The binding site on leucine-rich repeat-containing protein 20 from Coleoidea is a largely helical surface on which alanine, valine, leucine and phenylalanine lie alongside a few polar and charged groups. A binder has to cover the nonpolar atoms while leaving the polar ones with either a partner or access to water. The design reviewed here is a 63-residue minibinder with three helices.

Target sequence: MAHSQAGADVANVVNRCNSAKQDKKLDLSGCKLIQIPEAVYFLMKNVCVESLVLTNNQIPRLPKKFGVVFPGISELCLKKNKFSSLPDEIQDLSNLQSLDISFNSFTCIPNAVYRLPKLVNLNAENNSITDVDQEKLEGMASIEEVNLCNNPIPADQQRALQDIAEIHVLVGS

Starting binder sequence: SETGEDLRLIQEYANMQKDLFNLELVMSEDELREAGRAFLKRSRGKKLTMEQIIQEMVAILLE

Predicted structure:
Amino acid sequence: MAHSQAGADVANVVNRCNSAKQDKKLDLSGCKLIQIPEAVYFLMKNVCVESLVLTNNQIPRLPKKFGVVFPGISELCLKKNKFSSLPDEIQDLSNLQSLDISFNSFTCIPNAVYRLPKLVNLNAENNSITDVDQEKLEGMASIEEVNLCNNPIPADQQRALQDIAEIHVLVGS
Amino acid sequence: SETGEDLRLIQEYANMQKDLFNLELVMSEDELREAGRAFLKRSRGKKLTMEQIIQEMVAILLE
Repeated sequence: MAHSQAGADVANVVNRCNSAKQDKKLDLSGCKLIQIPEAVYFLMKNVCVESLVLTNNQIPRLPKKFGVVFPGISELCLKKNKFSSLPDEIQDLSNLQSLDISFNSFTCIPNAVYRLPKLVNLNAENNSITDVDQEKLEGMASIEEVNLCNNPIPADQQRALQDIAEIHVLVGS
Repeated sequence: SETGEDLRLIQEYANMQKDLFNLELVMSEDELREAGRAFLKRSRGKKLTMEQIIQEMVAILLE
């Protein structure tokens, strides 16, 4: 069982990497990952990946080298994992427009996220976020929509966030 | 028969497969060495890129 299943799981990941060489969209959703395997970094280092999807794995953190391999991504989906933090180097993803960190264990929006110069959409729903730095949020150059639904944000802050001009902030449950 | 150099390479390739694909908890050392032995046989005398190494190792693991 372990031998034949291990081979199949490895082949699945490698096949998805090979597909991404063609359309620049690396979809590793549901691959039973506890971390991104080193083979992925080797296979993708010369590919200009535009979209990385890691939905529905068991990954708790990204390594510092993540941004070196995936510097040009415009979409990053970390939905349904075990994240509670991101490395500061995420701020260097200067083309990132869409970030989904929903269904994780974040207690705050990571500071690196506020520094993303082109971020348009942030989905942070279904975390354990208790506070949002509204001044930093309003300072983001490109942000248009932030989904904070199903987070334990105090009601007074929810009302303040909903009143922000130019940013559509979704709150509540 | 396998030489001492062959045995060293077999172990090196077993370790490489383990690290590249996160196989530490899903394959035994004996299974990893057998895959390393198969890789040595297929790669002997060739200069392979890392991508080619990964493809050959995947093919072996599927057998």

At the start, the binder's first helix and the following loop meet target Ala6, Val10 and several residues between Gln35 and Phe42, while its third helix runs along the target from Gly7 to Lys21 and also reaches Ala39, Phe42 and Leu43. All structures and binding effects described here are computed, and none is measured. Each variant makes replacements in the working design, the best binder up to that point, and is compared with it.

## Variant 1: position 20

The Leu20 to Arg variant shows greatly reduced predicted binding. In the first helix, Leu20 rests against target Glu38, Ala39 and Phe42 and makes backbone hydrogen bonds with the first two. With arginine, no reliable bound arrangement emerges, plausibly because a long, charged side chain is costly to bury here. Leu20 stays.

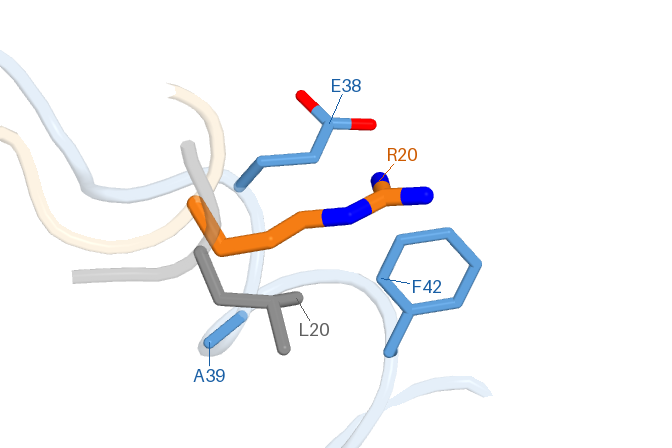
Leu20 to Arg, with the old side chain in gray, the new one in orange, and target Glu38, Ala39 and Phe42 in blue. Each close-up shows one of several predicted models, with close polar atoms joined by dashes; only those that persist from model to model count as bonds in the text.

## Variant 2: positions 20 and 55

With Leu20 to Met and Gln55 to Ile, the modelled interface is worse than the working design's. Met20 keeps leucine's partners and backbone hydrogen bonds, while Ile55, in the third helix, loses glutamine's light contact with target Val14 and Asn18. Either methionine's flexibility or the missing amide could be responsible, and neither replacement is kept.

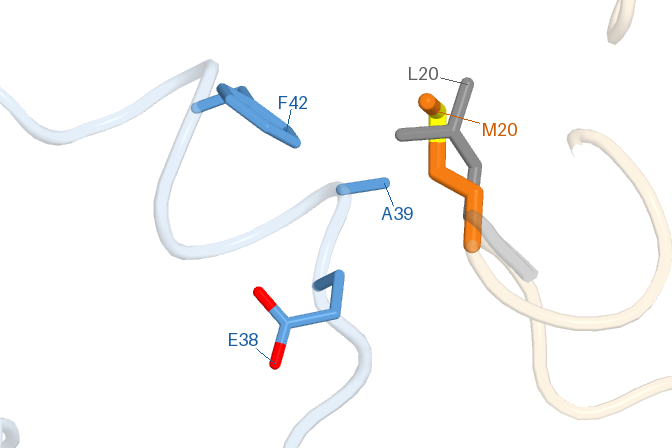
Leu20 to Met beside target Glu38, Ala39 and Phe42.

## Variant 3: positions 22 and 27

Asn22 to Glu with Met27 to Trp seems to hurt predicted binding badly. In the loop, Glu22 retains the hydrogen bond to target Gln35 but loses asparagine's packing against Gln35 and Pro37. Trp27 reaches target Val10 as well as methionine's partner, Ala6. Binder Leu23 also gains target Asp9 and Val10, and binder Glu24 gains target Lys32. The added contacts may reflect a shifted loop that fits less well, and the pair is dropped.

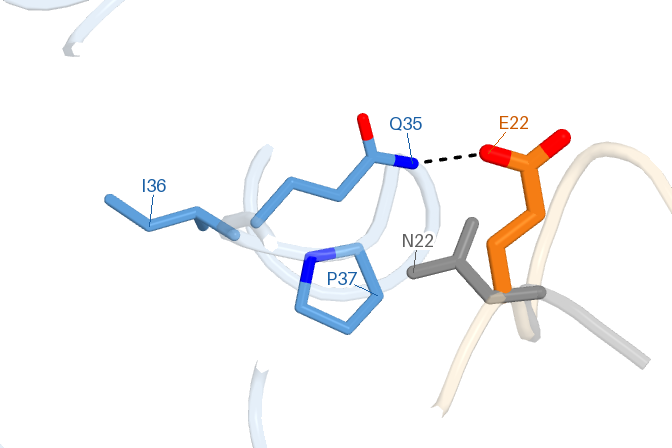
Asn22 to Glu beside target Gln35, Ile36 and Pro37.

## Variant 4: position 20

Leu20 to Phe is predicted to make a looser binder. Phenylalanine still meets target Phe42 and keeps the backbone hydrogen bond with Ala39, but loses the one with Glu38, along with the packing against both Glu38 and Ala39. Nonpolar character alone appears insufficient, as the rigid ring probably seats less well than leucine. Leu20 remains.

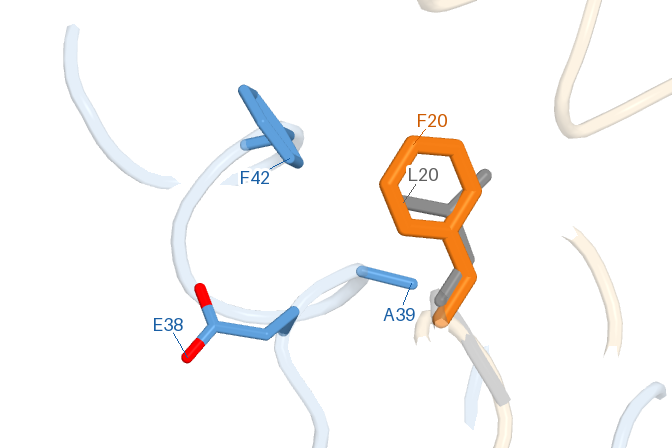
Leu20 to Phe with target Glu38, Ala39 and Phe42.

## Variant 5: position 51

Given Glu51 to Asp, the binder is expected to bind about as before. The shorter acid preserves the salt bridge from the third helix to target Lys21 but gives up contact with target Leu43. This suggests that charge matters more here than reach. The working design keeps Glu51.

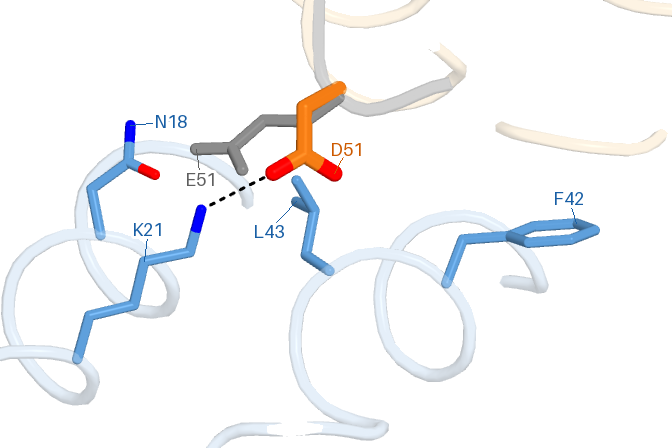
Glu51 to Asp among target Asn18, Lys21, Phe42 and Leu43.

## Variant 6: position 61

Predicted binding under Leu61 to Ile is impaired. Near the end of the third helix, leucine only grazes target His3, Gly7 and Val10, whereas isoleucine settles against Gly7. The contacts do not explain the decline, though branching next to the backbone generally suits a helix less well. Leu61 is retained.

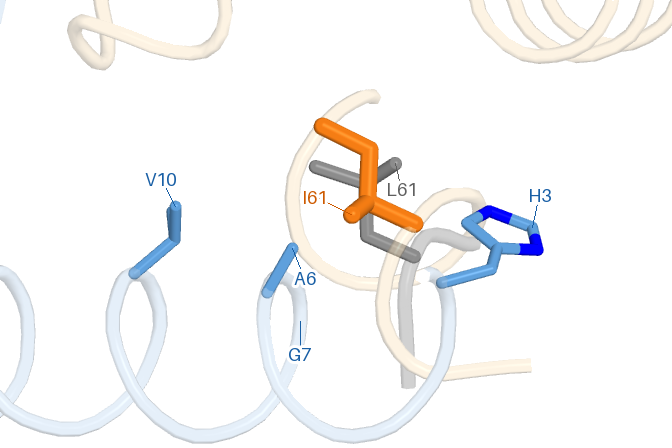
Leu61 to Ile near target His3, Ala6, Gly7 and Val10.

## Variant 7: positions 31 and 63

The variant with Glu31 to Asn and Glu63 to Ser shows essentially unchanged predicted binding. Position 31, in the second helix, brushes target His3 with either side chain. The terminal Glu63 has no lasting partner, and serine only skims target Met1. Neither charge appears important, and the pair is not adopted.

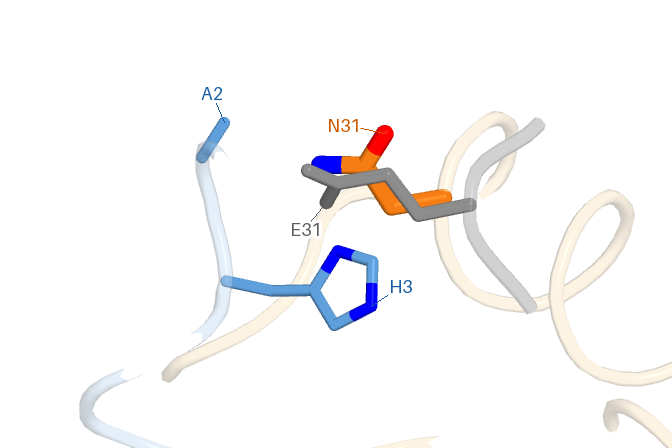
Glu31 to Asn near target Ala2 and His3.

## Variant 8: position 58

With Val58 to Ala, the modelled interface is better than the working design's. Valine in the third helix meets target Ala11 and Val14, while alanine meets only Val14. Nearby, binder Ile54 gains target Phe42, and binder Leu62 trades target Gly7 for Ala8. A smaller side chain probably lets the two facing helices settle together more comfortably. Ala58 is carried forward.

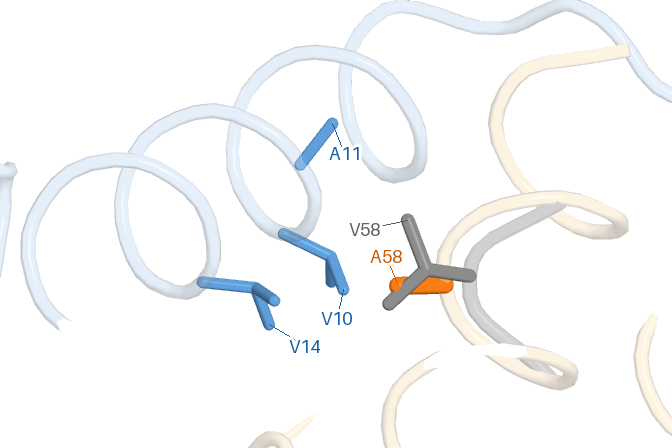
Val58 to Ala with target Val10, Ala11 and Val14.

## Variant 9: position 19

Asp19 to Asn seems neutral for predicted binding. This first-helix position has only glancing contact with target Glu38 in either form. Removing a negative charge near another might relieve repulsion, but these groups are probably too far apart or too exposed for it to matter. Asp19 stays.

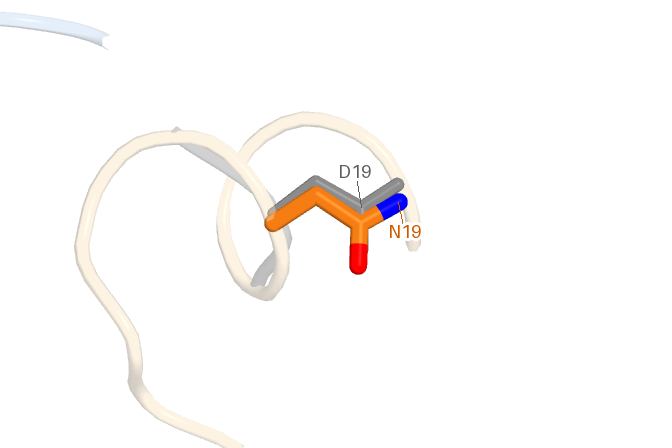
Asp19 to Asn, with no target residue close enough to be drawn.

## Variant 10: position 55

Gln55 to Asn is predicted to make the binder neither tighter nor looser. In the working design, Gln55 now forms a hydrogen bond with target Asn18, and asparagine does the same. Either amide apparently has enough reach, so Gln55 remains.

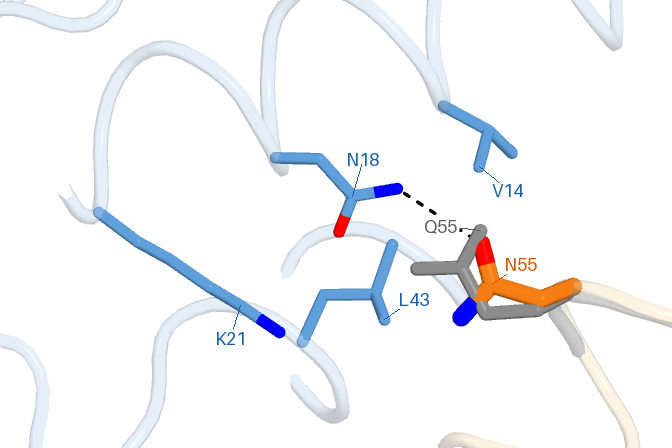
Gln55 to Asn among target Val14, Asn18, Lys21 and Leu43.

## Variant 11: positions 51 and 62

Given Glu51 to Asp and Leu62 to Ala, the binder is expected to bind better. Asp51 holds both the salt bridge to target Lys21 and the contact with target Leu43. Where Leu62 presses against target Ala8 and Ala11, alanine lightly touches those residues and Gly7. Since Glu51 to Asp alone is neutral in an earlier background, reduced bulk at the end of the third helix is the likelier cause. Both replacements are carried forward.

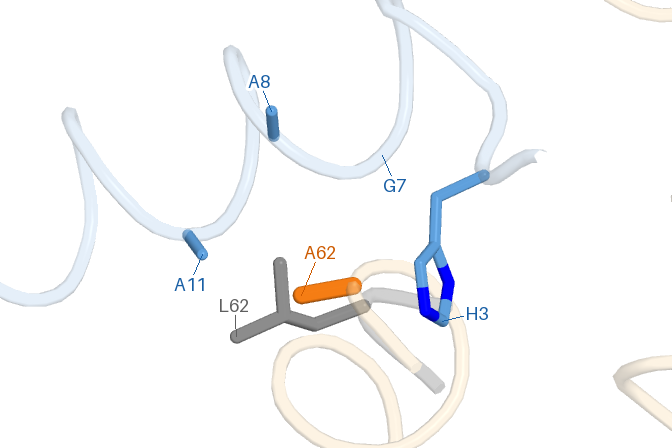
Leu62 to Ala near target His3, Gly7, Ala8 and Ala11.

## Variant 12: position 25

Predicted binding under Leu25 to Gly is improved. Neither residue has a persistent target contact, and neighbouring binder Val26 loses its contact with target Ala6, so the contacts offer no explanation. Glycine may allow the loop a more relaxed backbone shape. Gly25 joins the working design.

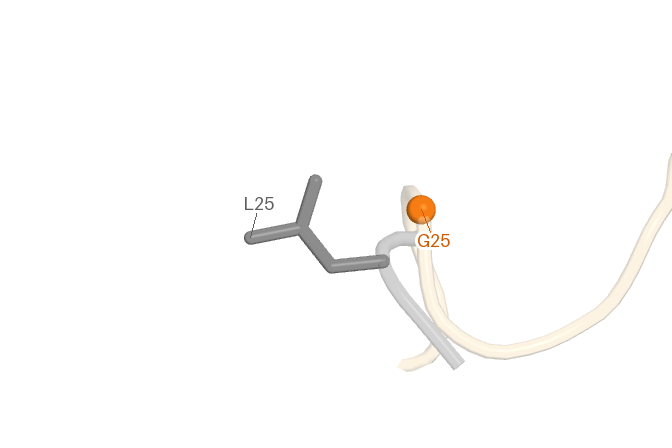
Leu25 to Gly, with no target residue near enough to be shown.

## Variant 13: positions 54 and 61

The variant with Ile54 to Phe and Leu61 to Phe shows sharply reduced predicted binding. Ile54 ordinarily nestles against target Ala39, Phe42 and Leu43, while Leu61 skims target Gly7 and Val10. With both rings on the third helix, the binder cannot be placed with confidence. Crowding is a plausible cause, though it cannot be assigned to either position. Both replacements are dropped.

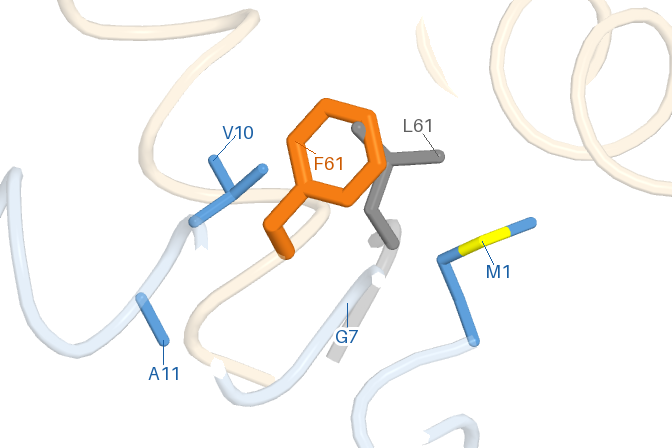
Leu61 to Phe near target Met1, Gly7, Val10 and Ala11.

## Variant 14: position 51

With Asp51 to Glu, the modelled interface is about equal to the working design's. Both acids pair with target Lys21 and lie against target Leu43, and a new contact between binder Glu34 and target Met1 brings no evident benefit. This reversal supports Ala62 as the source of the gain in variant 11. Asp51 stays.

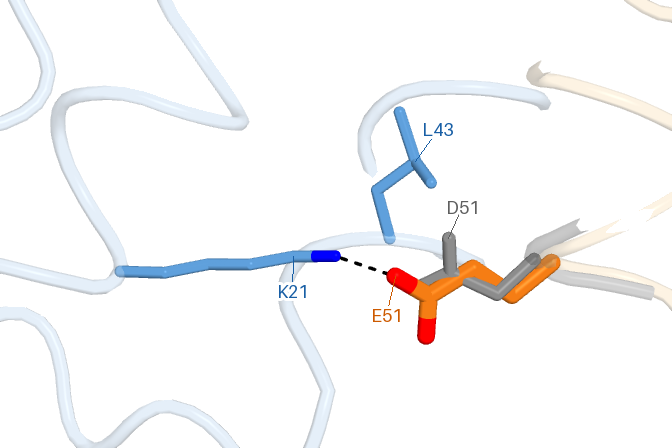
Asp51 to Glu beside target Lys21 and Leu43.

## Variant 15: position 55

Gln55 to Asn, now made alongside Gly25, Asp51 and Ala62, again seems neutral for predicted binding. The hydrogen bond to target Asn18 persists, and binder Glu34 picks up target Met1. The tolerance for either amide thus holds in both backgrounds, and Gln55 is retained.

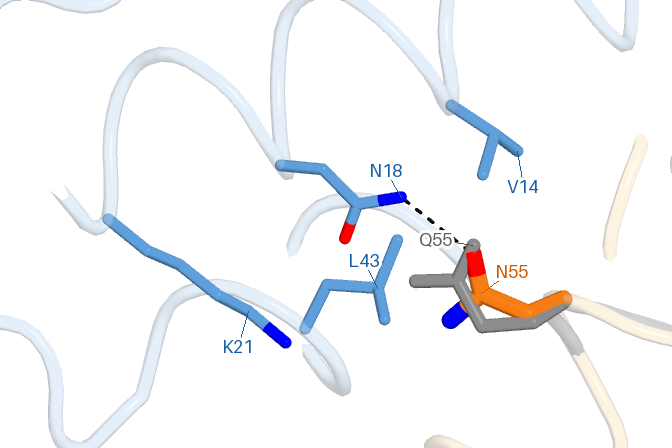
Gln55 to Asn with target Val14, Asn18, Lys21 and Leu43.

## Variant 16: positions 51 and 55

Asp51 to Leu together with Gln55 to Ala is predicted to make a looser binder. Leu51 still meets target Leu43 but cannot form the salt bridge to target Lys21, and Ala55 loses the hydrogen bond to target Asn18. Nonpolar contact apparently cannot stand in for these polar links, although their separate contributions are unresolved. The working design is unchanged.

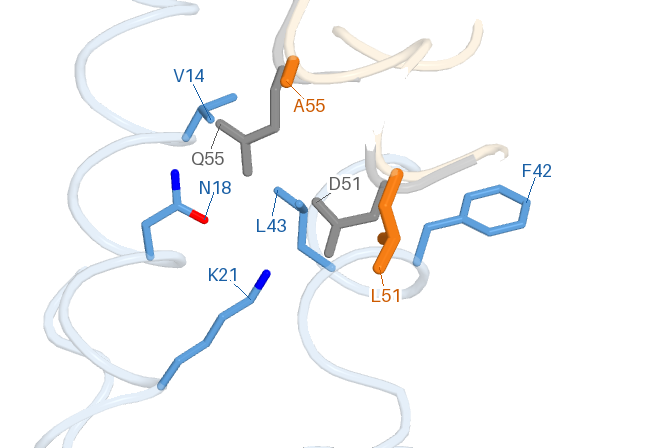
Asp51 to Leu and Gln55 to Ala among target Val14, Asn18, Lys21, Phe42 and Leu43.

## Variant 17: position 58

Given Ala58 to Ile, the binder is expected to bind far worse. Isoleucine adds target Val10 and Ala11 to alanine's contact with Val14, and binder Asn22 gains a hydrogen bond to the backbone of target Gln35. However, binder Leu23 loses target Val10, binder Asp51 loses target Leu43, and binder Gln55 loses its hydrogen bond to target Asn18. Bulk here probably wedges the surfaces apart, consistent with alanine also outranking valine. Ala58 stays.

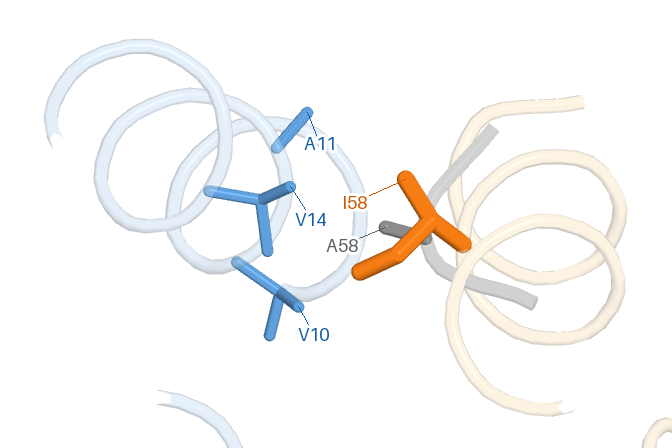
Ala58 to Ile with target Val10, Ala11 and Val14.

## Variant 18: position 62

Predicted binding under Ala62 to Ser is preserved. Both side chains make only faint contact with target Gly7, Ala8 and Ala11. Taken with the leucine comparison, this suggests that small size matters more here than polarity. Ala62 remains.

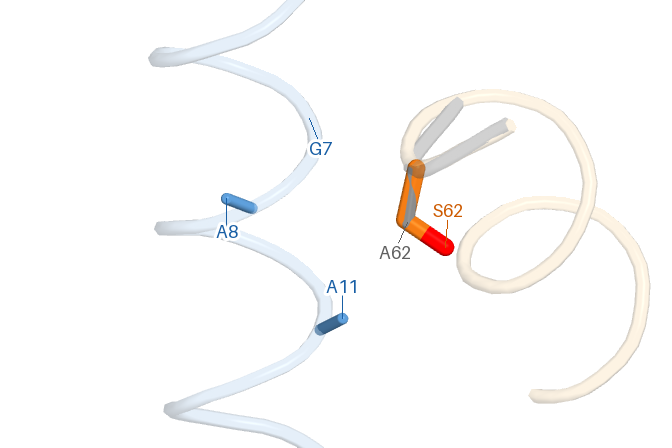
Ala62 to Ser near target Gly7, Ala8 and Ala11.

## The resulting design and the target's preferences

The best design overall is variant 12, which carries Leu25 to Gly, Glu51 to Asp, Val58 to Ala and Leu62 to Ala. Its predicted binding is far better than that of the starting binder, and its interface is modelled with confidence.

Final binder sequence: SETGEDLRLIQEYANMQKDLFNLEGVMSEDELREAGRAFLKRSRGKKLTMDQIIQEMAAILAE

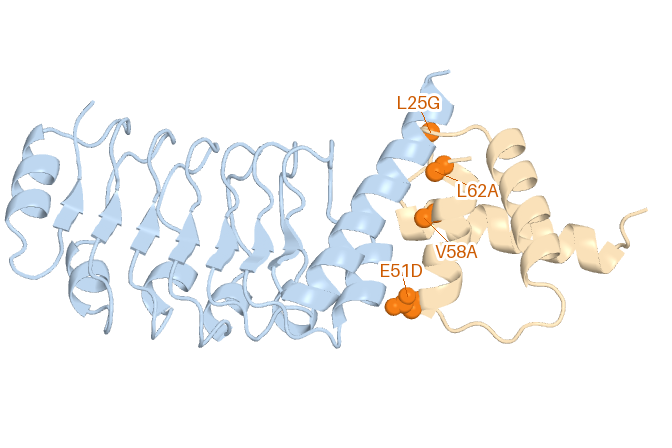
The whole final complex, with the target in pale blue, the binder in pale orange, and side chains that differ from the start as orange spheres.

The predictions favor a nonpolar core in which binder Leu20, Phe21, Met50 and Ile54 together cover target Val10, Ala39, Phe42 and Leu43. Leucine is the best residue tried at position 20, where the backbone also bonds to target Glu38 and Ala39. Binder Phe21 and Met50 are never varied, so their importance is inferred from contacts alone. In the loop, binder Asn22, Leu23 and Met27 meet target Gln35, Val10 and Ala6 respectively, and glycine is preferred to leucine at position 25. Binder Glu31 forms a hydrogen bond with target His3 in the final model, though an earlier design tolerates its replacement.

Along the third helix, the predictions favor either acid at position 51 for target Lys21, either amide at 55 for target Asn18, alanine at 58, leucine over isoleucine at 61, and alanine or serine at 62. They disfavor arginine or phenylalanine at 20 and bulk at 58. Among replacements tried only in pairs, they disfavor Met20 with Ile55, Glu22 with Trp27, phenylalanines at both 54 and 61, and the joint loss of the polar groups at 51 and 55. Above all, they favor keeping the core and its polar links intact while presenting small side chains at 58 and 62 to the target's helix between Gly7 and Val14.